Scientist: The target is a DUF5817 domain-containing protein from an unclassified Methanimicrococcus, possibly just one domain of it: MSWYVFICPKCQSQAQLWQPGHKTVACQKCGAKLQTDSLRFFGPFETQAEAVEKRSVLQAELSQTPGSLSASALTAPVDKEVLIKPIKVKKPQQIILDILKENGTMIVADCEFYCGERGVDGDDFHKILDKLIQAGEVYRPDKGLIALV

The starting design is a 92-residue minibinder: SNKLKEEIQKRLAEMGYPTAEEIKKYIKEAEEARSKKHSPKIRAILQEMINYYYQYLDALETSKSFKEAAKRVWDIADRFEKAQERLKEAQQ

A model of the two together, with the target as the first chain:
């Protein structure tokens, strides 16, 4: 169950609790009928007590500095896509697949050795290899050999 | 020792993994992005992702072997990828 707080963008004087369930909400101070998908929400809070605390802080700020927030700051943001650089690493599954792509059919022990040079320990190698075989990406053409499907 | 740390970082970089300098740059960019106006949900996800960048740097600095470092950075990258997916979902 999730609790939220919003600030009325019409009067800019009321911080108010909200829970999901309705398309609109009325400001308890000015009576404005607000579309909830146009509102900026603080939250989610897992407990009502957390949300009440946030509401109280926001309400105190509104009372001390009226007009400190504009109506545009109190509506749902048009969030620009945030560009955060990925941590690009070659995962162990891809290491195994790339080694097989480069070498074709391999002795399992040889593949394990080359993957070990790239950081994949033997226990992890065999667990991941088994998963790749079960997923149909690698197969055993003969005893002790593996290849890409 | 410093030789071990240098060798670990060299080998990870040869595998195409981000260097410490690249991650430090990404942290600065992510902190700037976090400082802009966002919903609280997005701000929390951005903070989580910044924390994973710092954990990556810690893995480069404190790992006792190349295999330890590789395993740590794979786990961190997996967690980062999941956080990035949640970020995309939160942005609509």
């Amino acid at each position: 169950m999730s609790w939220y707080v919003f600030i009325c963008p019409k009067c800019q004087s009321q911080a108010q609790l909200w829970q999901p369930g309705h398309k609109t909400v009325a400001c308890q101070k000015c009576g404005a009928k607000l579309q909830t998908d146009s509102l900026r929400f603080f939250g989610p809070f897992e407990t009502q007590a957390e949300a009440v605390e946030k509401r109280s802080v926001l309400q105190a700020e509104l009372s001390q500095t009226p007009g400190s927030l504009s109506a545009s700051a109190l509506t749902a943001p048009v969030d620009k896509e945030v560009l955060i650089k990925p941590i690009k690493v070659k995962k162990p599954q891809q290491i195994i697949l790339d080694i097989l792509k480069e070498n074709g059919t391999m002795i399992v022990a040889d593949c394990e050795f080359y993957c070990g040079e790239r950081g994949v320990d033997g226990d992890d190698f065999h667990k991941i290899l088994d998963k790749l075989i079960q997923a149909g990406e690698v197969y055993r053409p003969d005893k002790g050999l593996i290849a890409l499907v | 020792s410093n030789k071990l740390k240098e060798e670990i970082q060299k080998r990870l970089a040869e595998m195409g993994y981000p260097t410490a300098e690249e991650i430090k740059k990404y942290i600065k960019e992510a902190e700037e992005a976090r400082s802009k106006k966002h919903s609280p949900k997005i701000r929390a996800i951005l903070q989580e992702m910044i924390n994973y960048y710092y954990q990556y740097l810690d893995a480069l600095e404190t790992s006792k072997s190349f295999k330890e470092a590789a395993k740590r950075v794979w786990d961190i990258a997996d967690r980062f990828e999941k956080a990035q997916e949640r970020l995309k979902e939160a942005q609509q």

How does it sit?

Colleague: The structures and binding effects here are all computed, not measured, and may be mistaken. The binder's third and fourth helices lie along a target loop that includes Ile84, Ile87 and Val89. Its first and fourth helices also meet the target around Arg118 and Gly119. This design is our first reference.

Scientist: Binder Lys67 rests against target Gly116 and Gly119, and Lys71 pairs with target Asp124. What about lysine 67 to phenylalanine with lysine 71 to arginine?

Colleague: Predicted binding hardly changes, so the reference stays. The ring extends to target Val120 and Asp121, and the arginine pairs with both aspartates. Losses elsewhere, including at binder Gln91, may offset this.

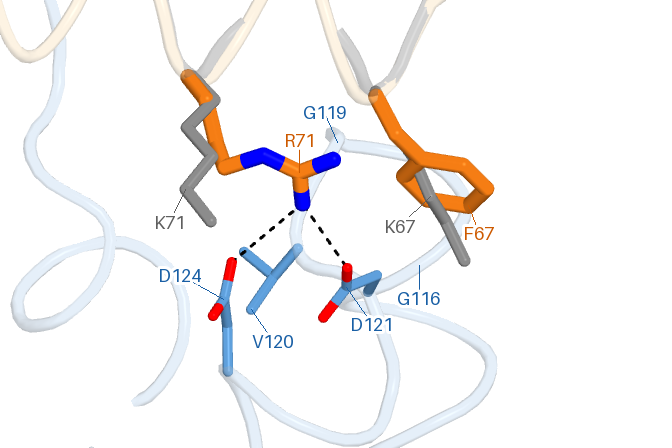
Lysine 67 to phenylalanine and lysine 71 to arginine near target Gly119, Asp121 and Asp124, with old side chains gray, new ones orange and target residues blue. Dashes in these pictures mark polar contacts in a single prediction; the text goes by what most predictions agree on, which may be fewer bonds.

Scientist: Binder Phe66 lies against target Arg118 and Gly119. Suppose we make phenylalanine 66 to leucine and lysine 67 to histidine?

Colleague: That is predicted to be advantageous, and this variant becomes the reference. Leu66 keeps the same partners, while His67 hydrogen-bonds to target Asp121 and the Gly119 backbone. A compact polar ring plausibly suits that spot, though either edit could be responsible.

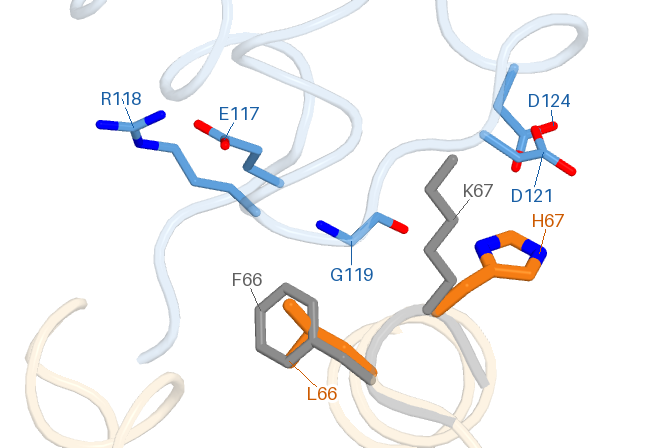
Phenylalanine 66 to leucine and lysine 67 to histidine beside target Arg118, Gly119 and Asp121.

Scientist: Binder Trp74 touches target Val89, Pro92 and Val120 and hydrogen-bonds to the Lys90 backbone. What of tryptophan 74 to glutamate, with lysine 71 to aspartate at the Asp124 salt bridge?

Colleague: The calculation strongly disfavors it, and cannot place the binder reliably. Asp71 would probably repel target Asp124, and Glu74 would bring charge into a nonpolar patch.

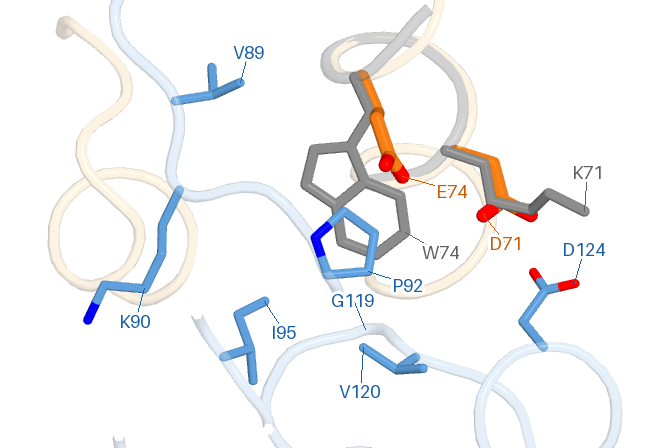
Lysine 71 to aspartate and tryptophan 74 to glutamate, overlaid on the earlier pose near target Val89, Pro92 and Asp124.

Scientist: In the reference, binder His38 touches target Trp18 and Phe41. How about histidine 38 to lysine with tryptophan 74 to tyrosine?

Colleague: Predicted binding is much weaker. Lys38 finds no lasting partner, and the binder shifts. Tyr74 meets target Val89, Lys91 and Pro92 but lacks the backbone hydrogen bond, so it may fit differently from tryptophan.

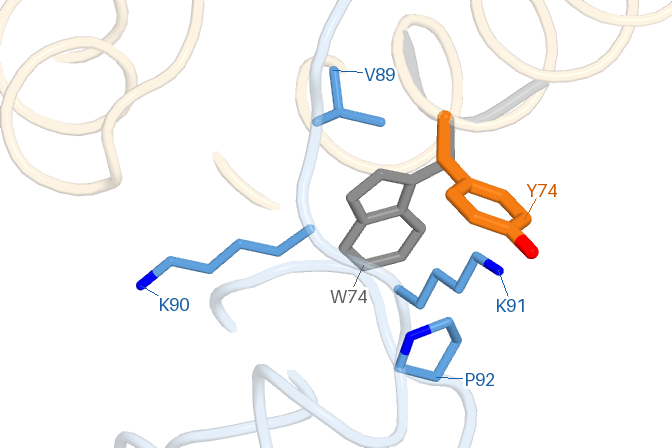
Tryptophan 74 to tyrosine near target Val89, Lys90, Lys91 and Pro92.

Scientist: And histidine 38 to lysine again, with tryptophan 74 to alanine?

Colleague: This is predicted to be tolerated, about level with the reference, which stays. Lys38 again has no stable partner, and Ala74 only grazes target Val89. Since the last variant differs only at position 74, an ill-fitting side chain there seems costlier than a tiny one. The contacts don't explain why the ring is so little missed.

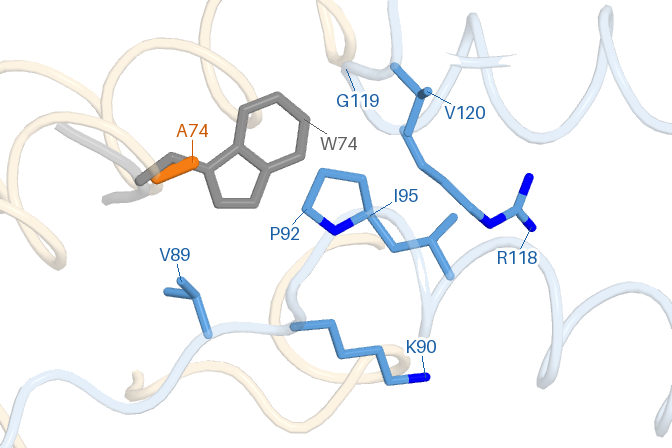
Tryptophan 74 to alanine near target Val89, Pro92 and Val120.

Scientist: Binder Tyr53 touches target Ile87 and hydrogen-bonds to the Lys85 backbone. What if we combine tyrosine 53 to aspartate with histidine 67 to lysine, at the Gly119 and Asp121 site?

Colleague: The pair is predicted to be very damaging. Asp53 scarcely reaches target Ile87, and Lys67 touches Gly119 without the histidine's hydrogen bonds. Aspartate is probably too short and polar to replace the ring, but both sites lose contacts.

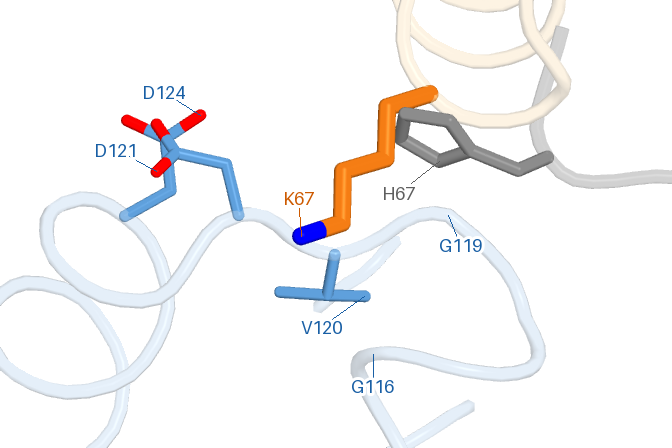
Histidine 67 to lysine near target Gly119, Asp121 and Asp124.

Scientist: Binder Phe80 lies along target Ile84 through Ile87. How does phenylalanine 80 to tyrosine fare with tryptophan 74 to glutamine?

Colleague: It is heavily disfavored by the calculation. The binder moves, and Gln74 keeps only target Val89. Tyr80 hydrogen-bonds to the target's Lys85 backbone but leaves Ile84. Added polarity may suit these largely nonpolar sites poorly.

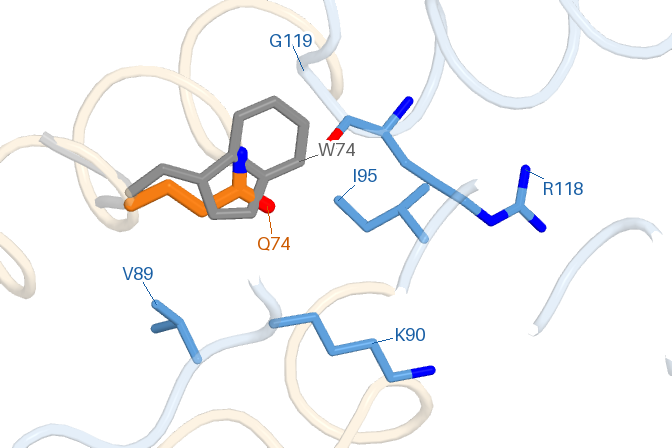
Tryptophan 74 to glutamine near target Val89, Lys90 and Ile95.

Scientist: Binder Ala77 nestles against target Ile87 and Val89. What about alanine 77 to tyrosine, plus tyrosine 53 to histidine beside target Lys85 and Ile87?

Colleague: Predicted binding comes out far weaker. Tyr77 keeps those partners and adds target Lys91, but His53 only brushes the loop and loses the backbone hydrogen bond. Bulk at 77 might hold the loop away, or histidine may simply fall short.

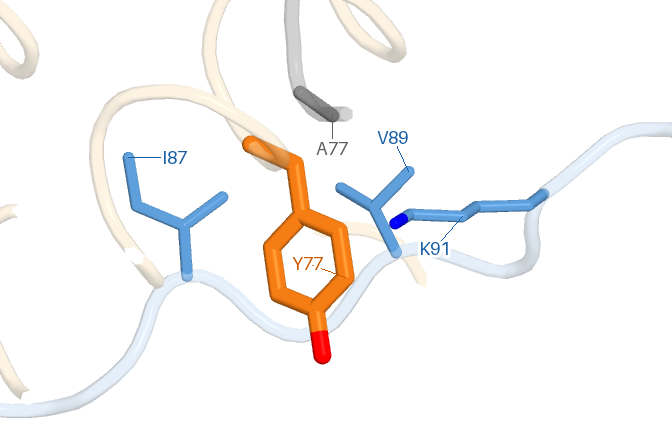
Alanine 77 to tyrosine beside target Ile87, Val89 and Lys91.

Scientist: Binder Met49 contacts target Ile84. What comes of methionine 49 to leucine with tryptophan 74 to arginine?

Colleague: The calculation disfavors that variant. Leu49 hardly touches target Ile84, while Arg74 lies on Val89 and Pro92 and hydrogen-bonds to the Gly119 backbone. Leucine's shorter reach could be the cost, as could a positive charge near the target's lysines.

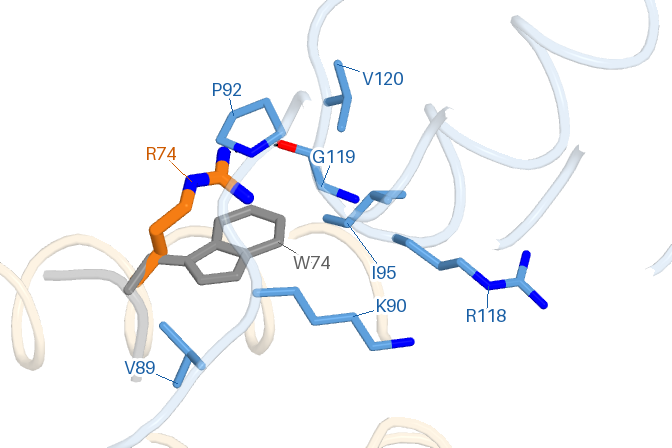
Tryptophan 74 to arginine near target Val89, Pro92 and Gly119.

Scientist: Binder Tyr17 touches target Val89 and Lys90, hydrogen-bonding to the latter's backbone, and Tyr26 rests on target Lys85. What about tyrosine 17 to phenylalanine and tyrosine 26 to leucine?

Colleague: They are predicted to be tolerated, with no clear gain, so neither is kept. Phe17 retains target Val89 without the hydrogen bond, and Leu26 still meets Lys85. Nonpolar contact may be enough at both positions.

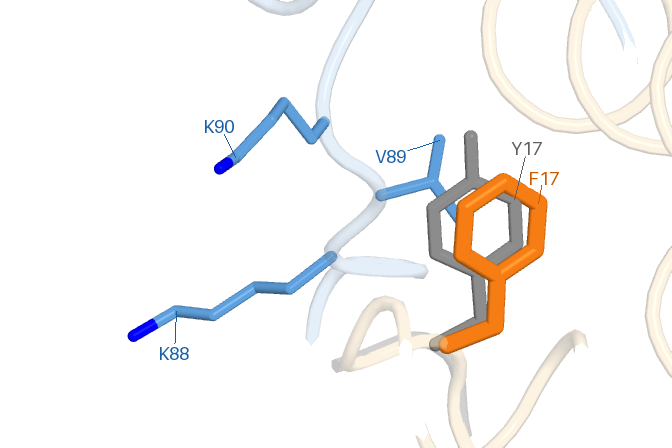
Tyrosine 17 to phenylalanine near target Lys88, Val89 and Lys90.

Scientist: Binder Glu29 forms a salt bridge with target Lys85. What if we pair glutamate 29 to aspartate with tyrosine 17 to glutamine?

Colleague: Weaker binding is predicted. Gln17 keeps target Val89 and the Lys90 backbone bond, but Asp29 loses the salt bridge, probably because it is too short. Losing the ring at 17 could matter too.

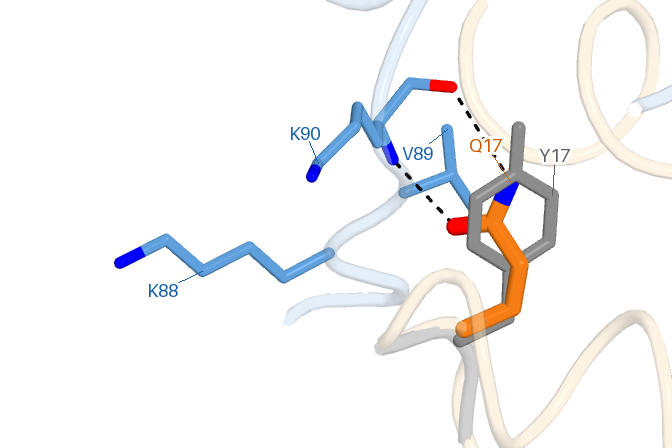
Tyrosine 17 to glutamine near target Lys88, Val89 and Lys90.

Scientist: Binder Leu87 just brushes target Ile84. How about leucine 87 to glycine, with alanine 77 to glutamine against target Ile87 and Val89?

Colleague: This is predicted to be damaging. Gln77 keeps both partners and adds a hydrogen bond to the target's Ile87 backbone, while Gly87 has no consistent contact. Glycine may loosen the fourth helix, or glutamine may crowd the loop.

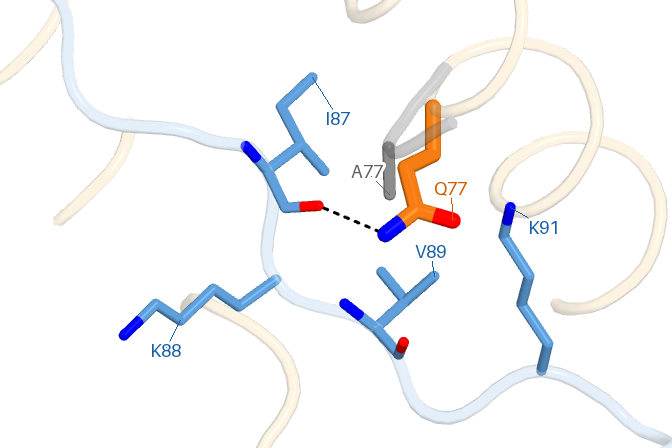
Alanine 77 to glutamine beside target Ile87 and Val89.

Scientist: Binder Leu66 sits on target Arg118 and Gly119. What does leucine 66 to isoleucine do alongside alanine 77 to tyrosine?

Colleague: It is strongly disfavored by the calculation. Ile66 keeps the same partners. Tyr77 touches target Val89 and Lys91 but not Ile87, and binder Phe80 loses target Lys85. Both variants with Tyr77 fare poorly, which suggests crowding, though neither isolates it.

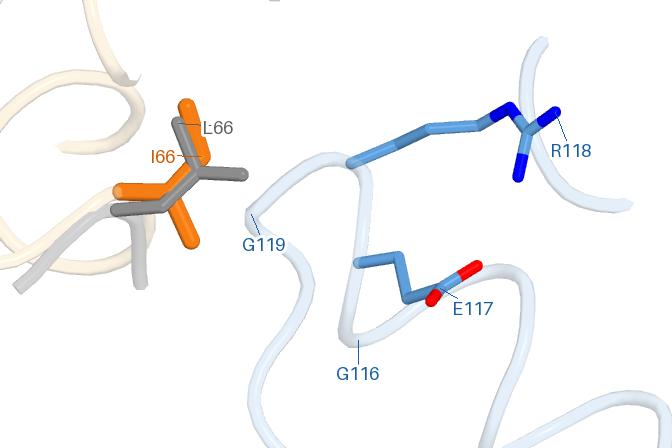
Leucine 66 to isoleucine beside target Arg118 and Gly119.

Scientist: Binder Lys37 grazes target Asp79, and His38 lies on target Trp18 and Phe41. What about lysine 37 to isoleucine with histidine 38 to lysine?

Colleague: Predicted binding is stronger, and this becomes the reference. Ile37 rests on target Asp79 and Val82, and Lys38 on target Gly43, Pro44 and Pro77. The backbones of binder Lys38 and Ser39 hydrogen-bond to target Asp79. Lys38 has no stable partner in the earlier variants, so isoleucine may help seat this loop.

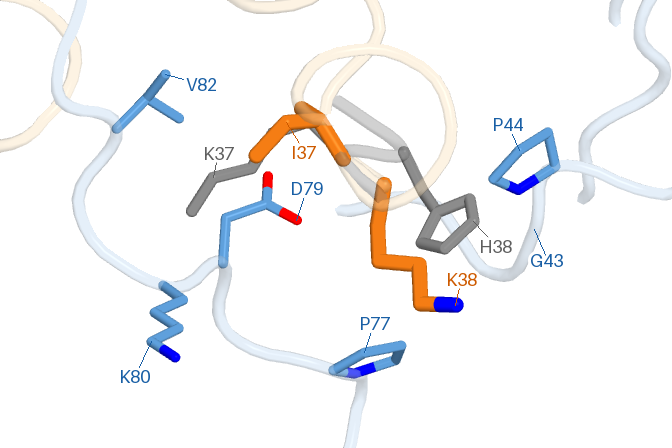
Lysine 37 to isoleucine and histidine 38 to lysine near target Pro44, Pro77, Asp79 and Val82.

Scientist: Binder Ala44 has no regular target partner, and Val73 skims target Val89. What of alanine 44 to serine and valine 73 to leucine?

Colleague: The calculation shows no real preference, so the reference stands. Ser44 also lacks a partner, and Leu73 still only skims target Val89. Both seem peripheral to the interface.

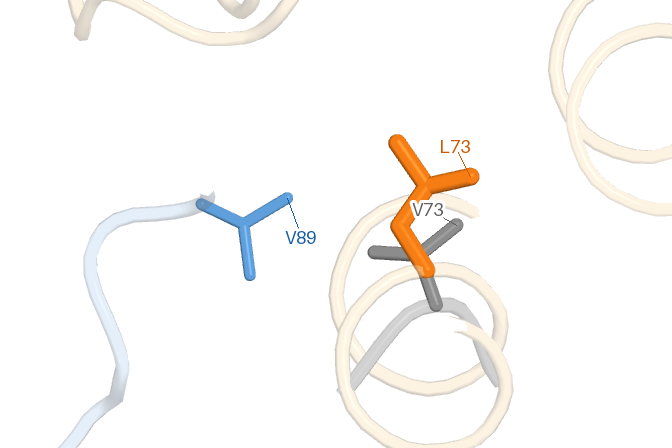
Valine 73 to leucine near target Val89.

Scientist: Binder Arg11 hydrogen-bonds to the backbone of target Glu117, and Pro18 touches target Ile87. How do arginine 11 to glycine and proline 18 to aspartate fare?

Colleague: They are predicted to be highly damaging. Gly11 loses the contact, and Asp18 meets target Lys88 instead, bonding to its backbone. Binder Leu66 and His67 also rearrange their contacts. Glycine may weaken the first helix, and removing proline may loosen the following loop.

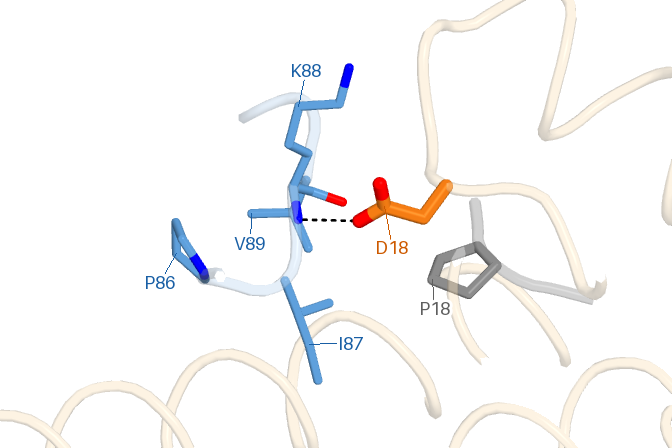
Proline 18 to aspartate near target Ile87 and Lys88.

Scientist: Which design is best overall?

Colleague: The one carrying phenylalanine 66 to leucine, lysine 67 to histidine, lysine 37 to isoleucine and histidine 38 to lysine. Its interface is confidently modelled, and predicted binding is much stronger than at the start. Its sequence is: SNKLKEEIQKRLAEMGYPTAEEIKKYIKEAEEARSKIKSPKIRAILQEMINYYYQYLDALETSKSLHEAAKRVWDIADRFEKAQERLKEAQQ

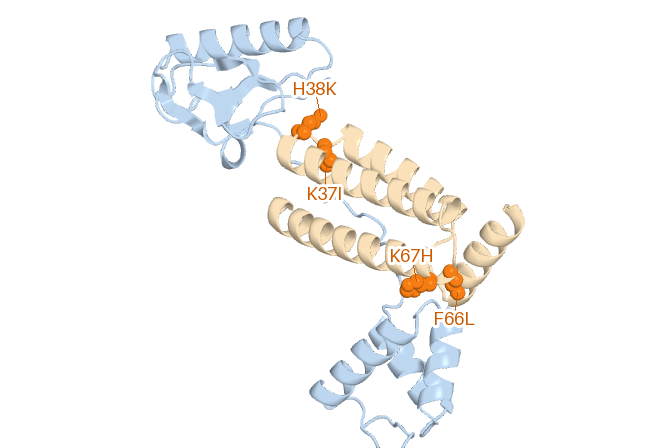
The final complex, with the target pale blue, the binder pale orange and side chains that differ from the start as orange spheres.

Scientist: So what does this target want from a binder?

Colleague: The predictions favor nonpolar cover along the target's Ile84 to Val89 stretch, from binder Met49, Tyr53, Phe80 and a small Ala77. Around target Gly119 and Asp121, they favor binder Leu66 with a hydrogen-bonding His67. Near target Asp79 and Val82, they favor a nonpolar Ile37 with Lys38. Binder Glu29 and Lys71 supply opposite charges for target Lys85 and Asp124. Position 74 takes tryptophan, or alanine in the one variant with it, whereas variants with tyrosine, glutamine, glutamate or arginine there are disfavored.

The calculation also argues against bulk at binder position 77, shorter side chains at 29 and 53, an acid at 71, and glycine in the helices. Because the edits come in pairs, most of these single-position preferences remain inferences.